# Fitting a minibinder to a winged helix domain

How can a small protein grip a surface where alanines and leucines lie among charged side chains? Burying nonpolar groups is favorable, but polar groups stripped of water need new partners. This is the problem posed by a largely helical site on our target, a bacterial winged helix DNA-binding domain-containing protein.

Target sequence: MRLGIVSALAAADDMSLSFTELKSALSASDGNLGGHVRKLEDAGYVSYDKTFEGRTPRTDYRLTASGRRALEKYLNHLDAIIRATRSS

Starting binder: SKELQKILDKIMFWEKNKKMVDRKYKSKKKRIKIYEKQEKEINKMIDYLLSNGLVKENDDGDDDDPEEARLQVLFSALRGMRLFVRKKLKKLQ

All structures and outcomes here are a model's predictions, plausible but untested by experiment. Every swap is in the binder, and each mutant is compared with the template, the best design so far.

## 1. K2->Y

Q: Binder K2 lies in helix 1, with unknown contacts because the starting design has no reliable placement on the target. Does K2->Y make a better or a worse binder?

A: Neither; predicted binding stays comparable. The placement remains uncertain, and the swap is dropped.

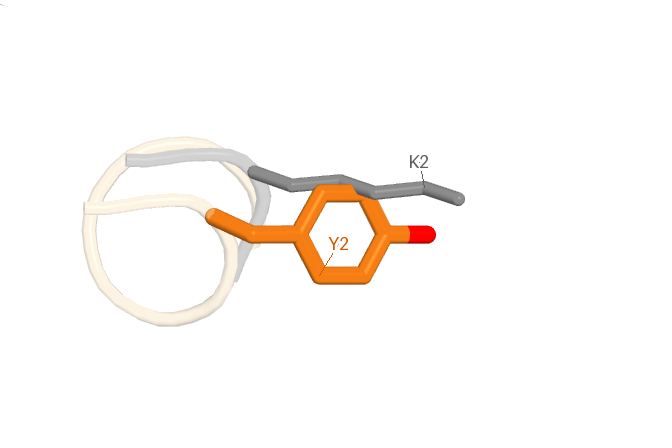
K2->Y, with the old side chain gray and the new one orange; target residues, blue in close-ups, are too distant to appear. Only one of the repeated predictions is pictured each time, with dashes for its possible hydrogen bonds; the text follows the consensus of the predictions, so the two can differ.

## 2. S1->Y and A77->N

Q: These swaps alter the binder's first residue and helix 3, neither with known contacts. Is the pair positive, negative or null for affinity?

A: Null, the model suggests. Neither new residue finds a dependable partner, and the template stays.

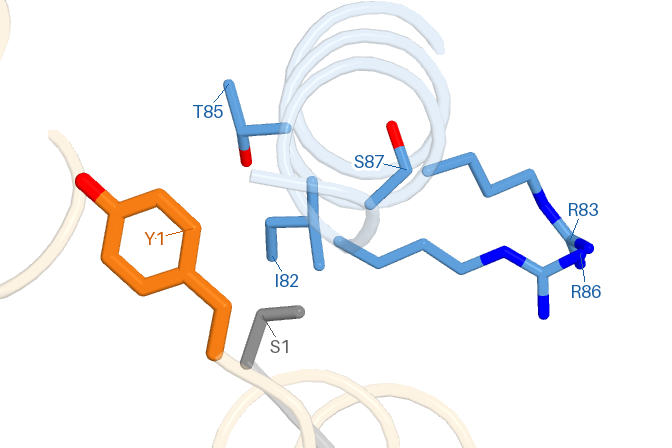
S1->Y, with target I82, R83, T85, R86 and S87.

## 3. Q5->F and R79->Q

Q: Binder Q5 in helix 1 and R79 in helix 3 have no established partners. With Q5->F and R79->Q, is the target held more firmly?

A: No, less firmly, by prediction. The mutant gains a ring and loses a charge, but without a trustworthy complex neither can be blamed.

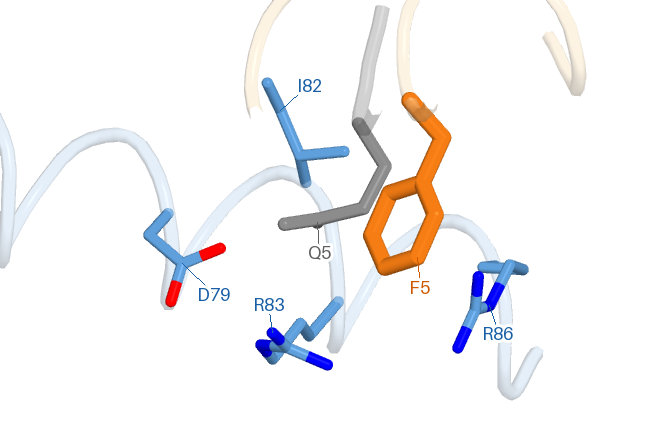
Q5->F, with target D79, I82, R83 and R86.

## 4. D63->Y

Q: Binder D63 sits in an acidic loop, its contacts unresolved. What is the verdict on D63->Y?

A: Detrimental, in the model. The binder still has no definite position, so contacts offer no explanation.

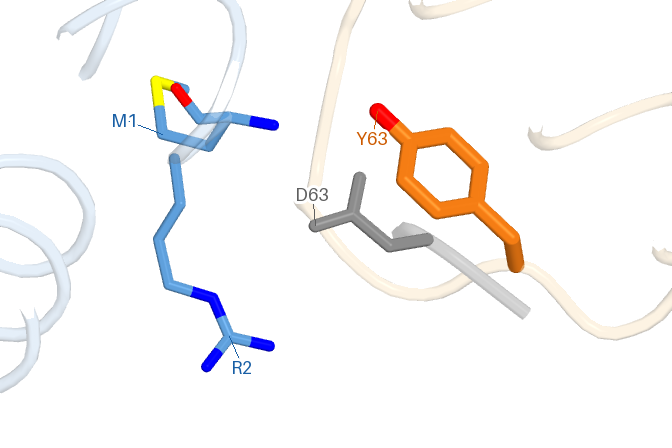
D63->Y, with target M1 and R2.

## 5. K2->R and L83->E

Q: K2->R keeps a charge in helix 1, while L83->E adds one to helix 3. Neither old residue has known partners. How does binding change?

A: It is predicted to erode. Replacing leucine with a carboxylate may be costly, but the complex is uncertain and the swaps cannot be separated.

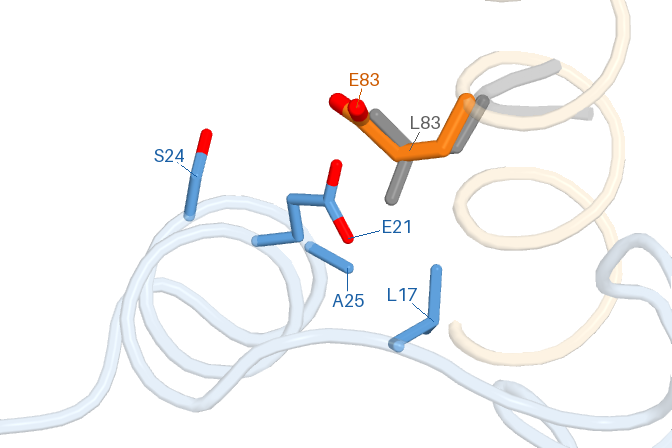
L83->E, with target L17, E21, S24 and A25.

## 6. V73->A and F84->L

Q: Both swaps shrink nonpolar helix 3 residues whose contacts are undetermined. Is the result a better or a worse binder?

A: Neither, as computed. No clear binding mode emerges, and the starting design remains the template.

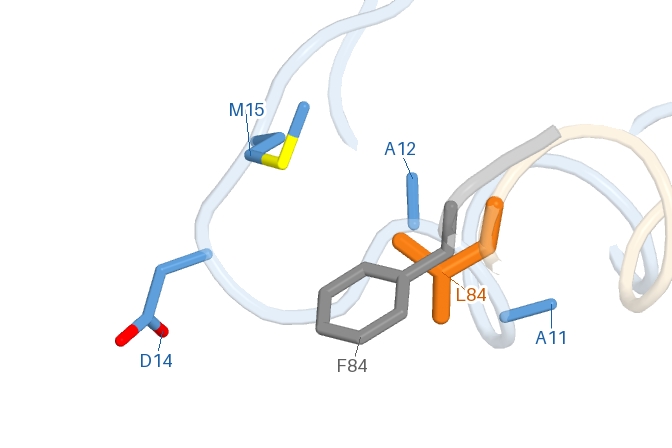
F84->L, with target A11, A12, D14 and M15.

## 7. N58->A

Q: Binder N58 is a polar loop residue with no assignable partner. Would you rate N58->A positive, negative or null for affinity?

A: Positive, by prediction, and this mutant becomes the template. The binder now has a credible placement, with A58 grazing target L26 and S27. So light a contact suggests an indirect benefit, perhaps a loop shape that fits the target better.

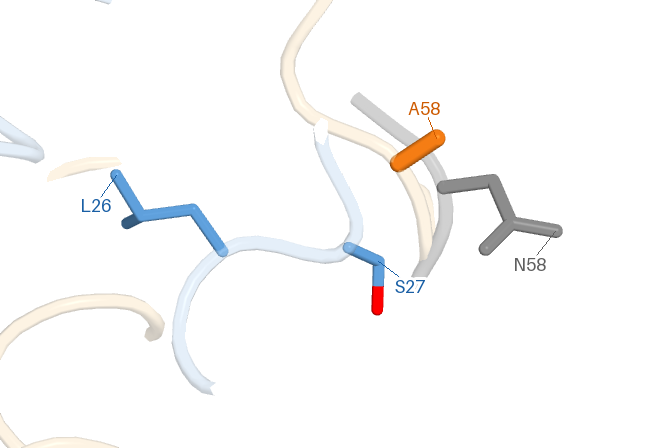
N58->A, with target L26 and S27.

## 8. D59->Y and A77->L

Q: Binder loop residue D59 brushes target M1, G4 and L26, while the backbone of A77 in helix 3 hydrogen-bonds to target S7. Do these swaps tighten the hold?

A: No, the modelled hold loosens. Y59 only skims target M1, and L77 rests against target S7 without the hydrogen bond. Binder D63 gains contact with target L3, but binder W14 and D60 lose their bonds to target A11 and N32, respectively. Added bulk may shift the binder, though either swap could be responsible.

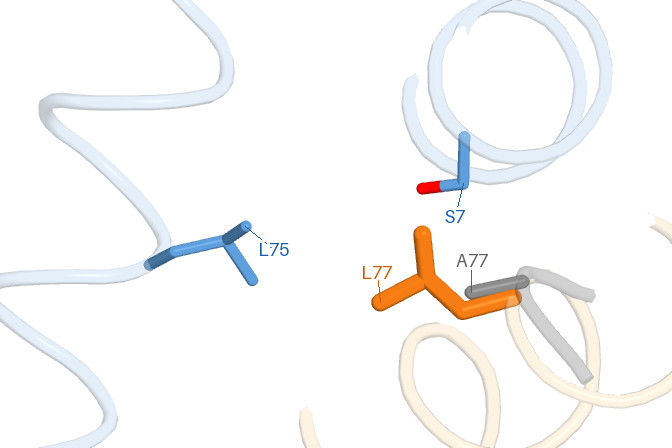
A77->L, with target S7 and L75.

## 9. G80->V

Q: Binder G80, in helix 3, lies just within reach of target A8 and A11. Your verdict on G80->V?

A: Severely detrimental, the model predicts. The binder no longer has a reliable placement. Glycine probably lets the helix approach so closely that a branched side chain has no room.

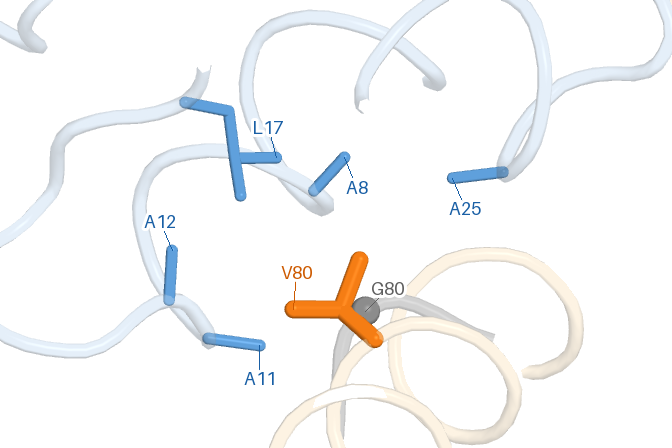
G80->V, with target A8, A11, A12, L17 and A25.

## 10. E15->L

Q: Binder E15, in helix 1, forms a salt bridge with target R68 but also sits near the negative target E72. What does E15->L do to binding?

A: It boosts predicted binding and joins the template. L15 nestles against target A10 and A11. Covering their methyl groups and relieving charge repulsion apparently outweigh the lost salt bridge.

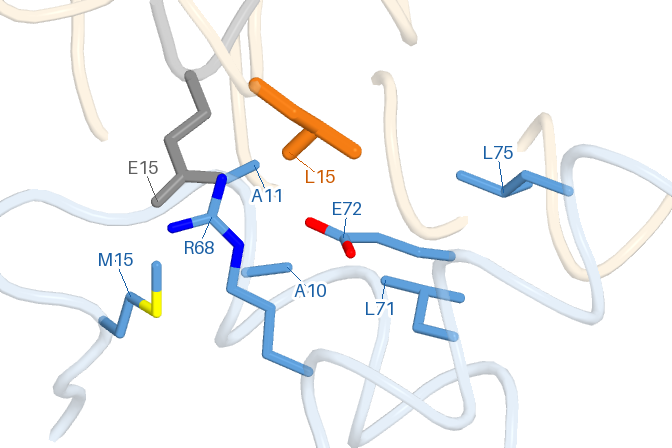
E15->L, with target residues including A10, A11, R68 and E72.

## 11. L74->R and R79->T

Q: In helix 3, binder L74 leans on target L78. Binder R79 lies along target A25 and L26, hydrogen-bonding to their backbones and to target S27. Do these swaps make a better or a worse binder?

A: A worse one, as modelled. R74 merely grazes target L78 and I82, and T79 keeps only the interactions with target A25. Binder M12 gains contact with target D79, while binder V73 loses its bond to target S7. Threonine's short reach and arginine's charge beside a nonpolar patch are both plausible causes.

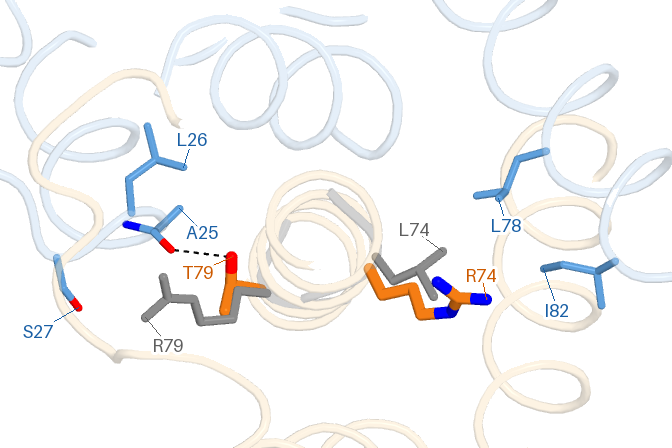
R79->T and L74->R, with target A25, L26, S27, L78 and I82.

## 12. L15->M and G61->M

Q: Binder L15 covers target A10 and A11, and loop residue G61 brushes target M1. Is methionine at both positions positive, negative or null for affinity?

A: Null is the prediction, so the template stands. M15 covers the same alanines, while M61 finds no lasting partner. The loop gains contacts, including a bond from binder D59 to the backbone of target S29, but others disappear, including binder L74 against target L78. Methionine seems a reasonable nonpolar substitute at position 15.

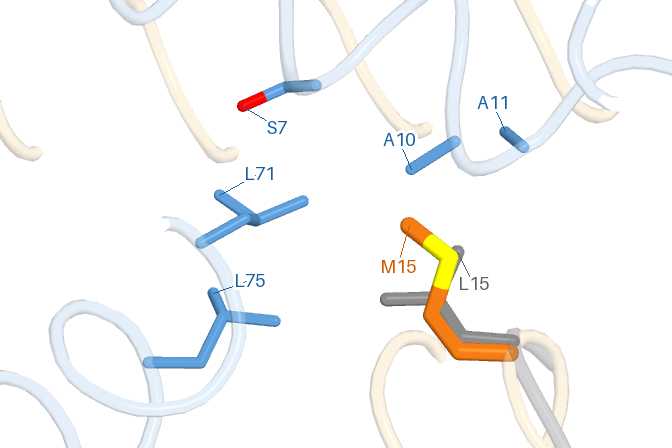
L15->M, with target S7, A10, A11, L71 and L75.

## 13. S1->E and F84->Y

Q: Binder S1 lightly meets target I82 and R86, and F84 in helix 3 rests on target A12 and D13. Does this mutant bind more firmly than the template?

A: No, it is expected to bind less firmly. Both new residues keep the same neighbors, so local contacts explain little. Elsewhere, binder W14 loses its hold on target A11, and binder V73 its bond to target S7, hinting at a shift that either swap might cause.

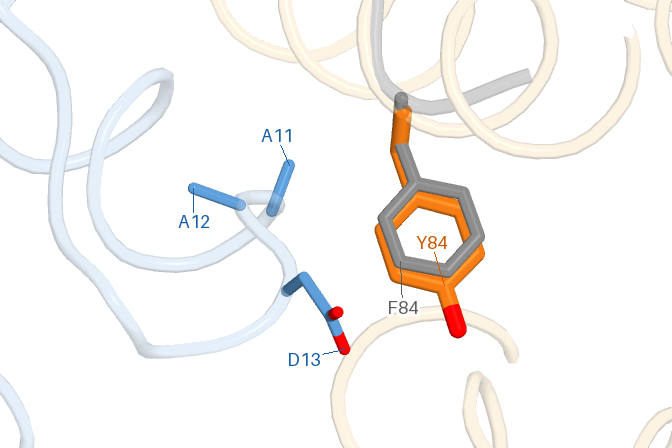
F84->Y, with target A11, A12 and D13.

## 14. M12->R and A77->G

Q: Binder M12 in helix 1 skims target L75 and N76, while A77 in helix 3 now only brushes target S7 and A11. What is the verdict on this pair?

A: Beneficial, by prediction, and both enter the template. R12 lies against target L75 and hydrogen-bonds to target N76, which suits arginine's hydrocarbon stem and polar tip. The G77 backbone bonds to target S7, perhaps because losing a methyl allows a closer approach. Neither swap can claim the credit alone.

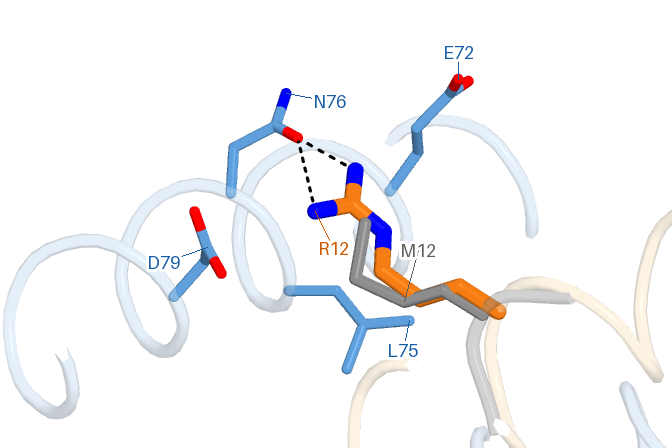
M12->R, with target E72, L75, N76 and D79.

## 15. K2->S and S76->A

Q: Binder K2 in helix 1 just reaches target R86, and S76 in helix 3 sits against target G4. How do these swaps change binding?

A: They strengthen computed binding, and both are kept. S2 has no persistent contact, while A76 stays against target G4. Alanine favors helices and avoids burying a hydroxyl, and removing lysine may ease repulsion from target R86. Either effect could contribute.

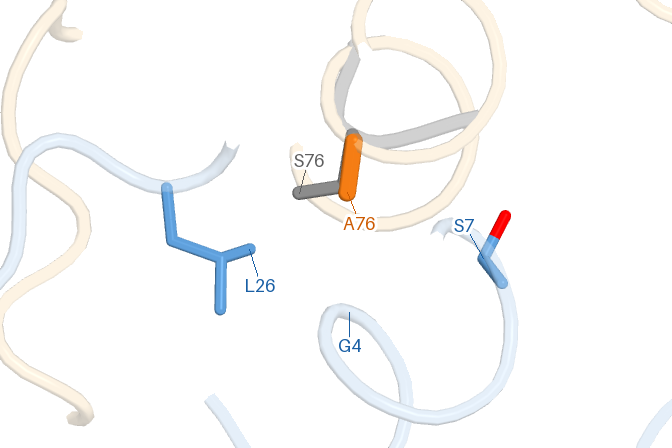
S76->A, with target G4, S7 and L26.

## 16. M20->E and V55->G

Q: Neither binder M20 in helix 1 nor V55 in the loop consistently meets the target. Does swapping them give a better or a worse binder?

A: A worse binder, the model indicates. The new residues also stay off the target, yet binder E57 loses its backbone bond to target S27, and binder D59 its interactions with target M1 and L26. One or both swaps may disturb the loop.

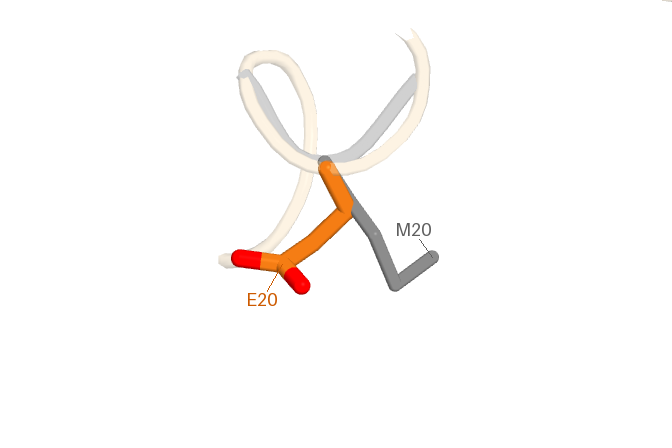
M20->E, with no target residue near enough to draw.

## 17. K56->A and D59->Y

Q: In the binder loop, K56 has no regular partner, while D59 touches target M1 and shares a backbone hydrogen bond with target L26. Are these swaps positive, negative or null for affinity?

A: Null, as computed, and neither is kept. A56 remains free, and Y59 contacts target M1 without the backbone bond. That bond may be dispensable, or the swaps may offset its loss. Tolerance of tyrosine here casts suspicion on A77->L in mutant 8, although the templates differ.

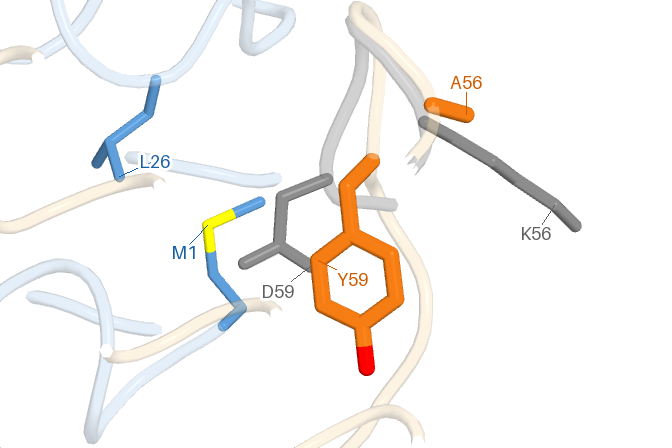
D59->Y and K56->A, with target M1 and L26.

## 18. V55->G

Q: Binder V55 makes no sustained contact with the target. Does V55->G alone leave the target bound more firmly?

A: No, less firmly, by prediction. G55 stays off the target, and the same loop contacts vanish as in mutant 16. New interactions from binder K19 to target D13 and binder R79 to target S24 do not compensate. This swap suffices for a loss, probably because flexible glycine unsettles the loop.

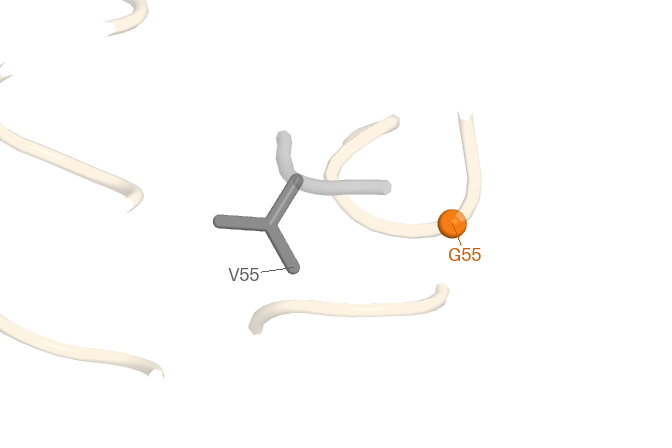
V55->G, with the old binder overlaid on the new pose and no target residue near enough to draw.

## What this target wants from a binder

The best design is mutant 15, which carries K2->S, M12->R, E15->L, N58->A, S76->A and A77->G. It is predicted to bind far better than the start, with a confidently modelled interface.

Final binder: SSELQKILDKIRFWLKNKKMVDRKYKSKKKRIKIYEKQEKEINKMIDYLLSNGLVKEADDGDDDDPEEARLQVLFAGLRGMRLFVRKKLKKLQ

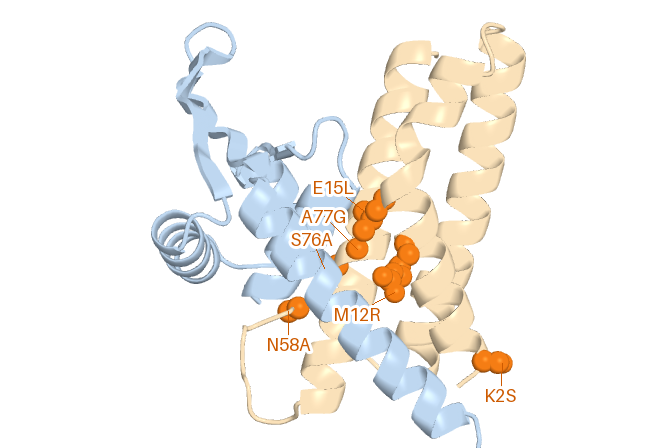
The final complex, with the target pale blue, the binder pale orange and side chains that differ from the start as orange spheres.

In helix 1, the predictions favor nonpolar contacts bordered by polar ones. Binder L4 and L8 cover the patch around target I82, while L15, or possibly methionine, covers target A10 and A11. Binder Q5, R12 and W14 hydrogen-bond to target D79, N76 and A11, respectively.

In helix 3, they favor small residues at 76, 77 and 80, facing target G4, S7 and A8. Nonpolar binder V73, L74, L83 and F84 flank these, and the long R79 reaches the backbone of target A25 and L26. Positive charges complete the edge, with binder K87 and K88 pairing with target E21 and D13, and K19 of helix 1 with target D14.

In the binder loop, they favor alanine at 58 and valine at 55, which seem to help the backbones of residues 57, 59 and 60 meet the target.

The predictions argue most directly against valine at binder position 80 and glycine at 55. Tyrosine at 63 also fares poorly in the starting design, for unclear reasons. Bulk at 77, charge at 74 or 83, and shorter side chains at 79 look unfavorable too, though that evidence comes only from paired swaps.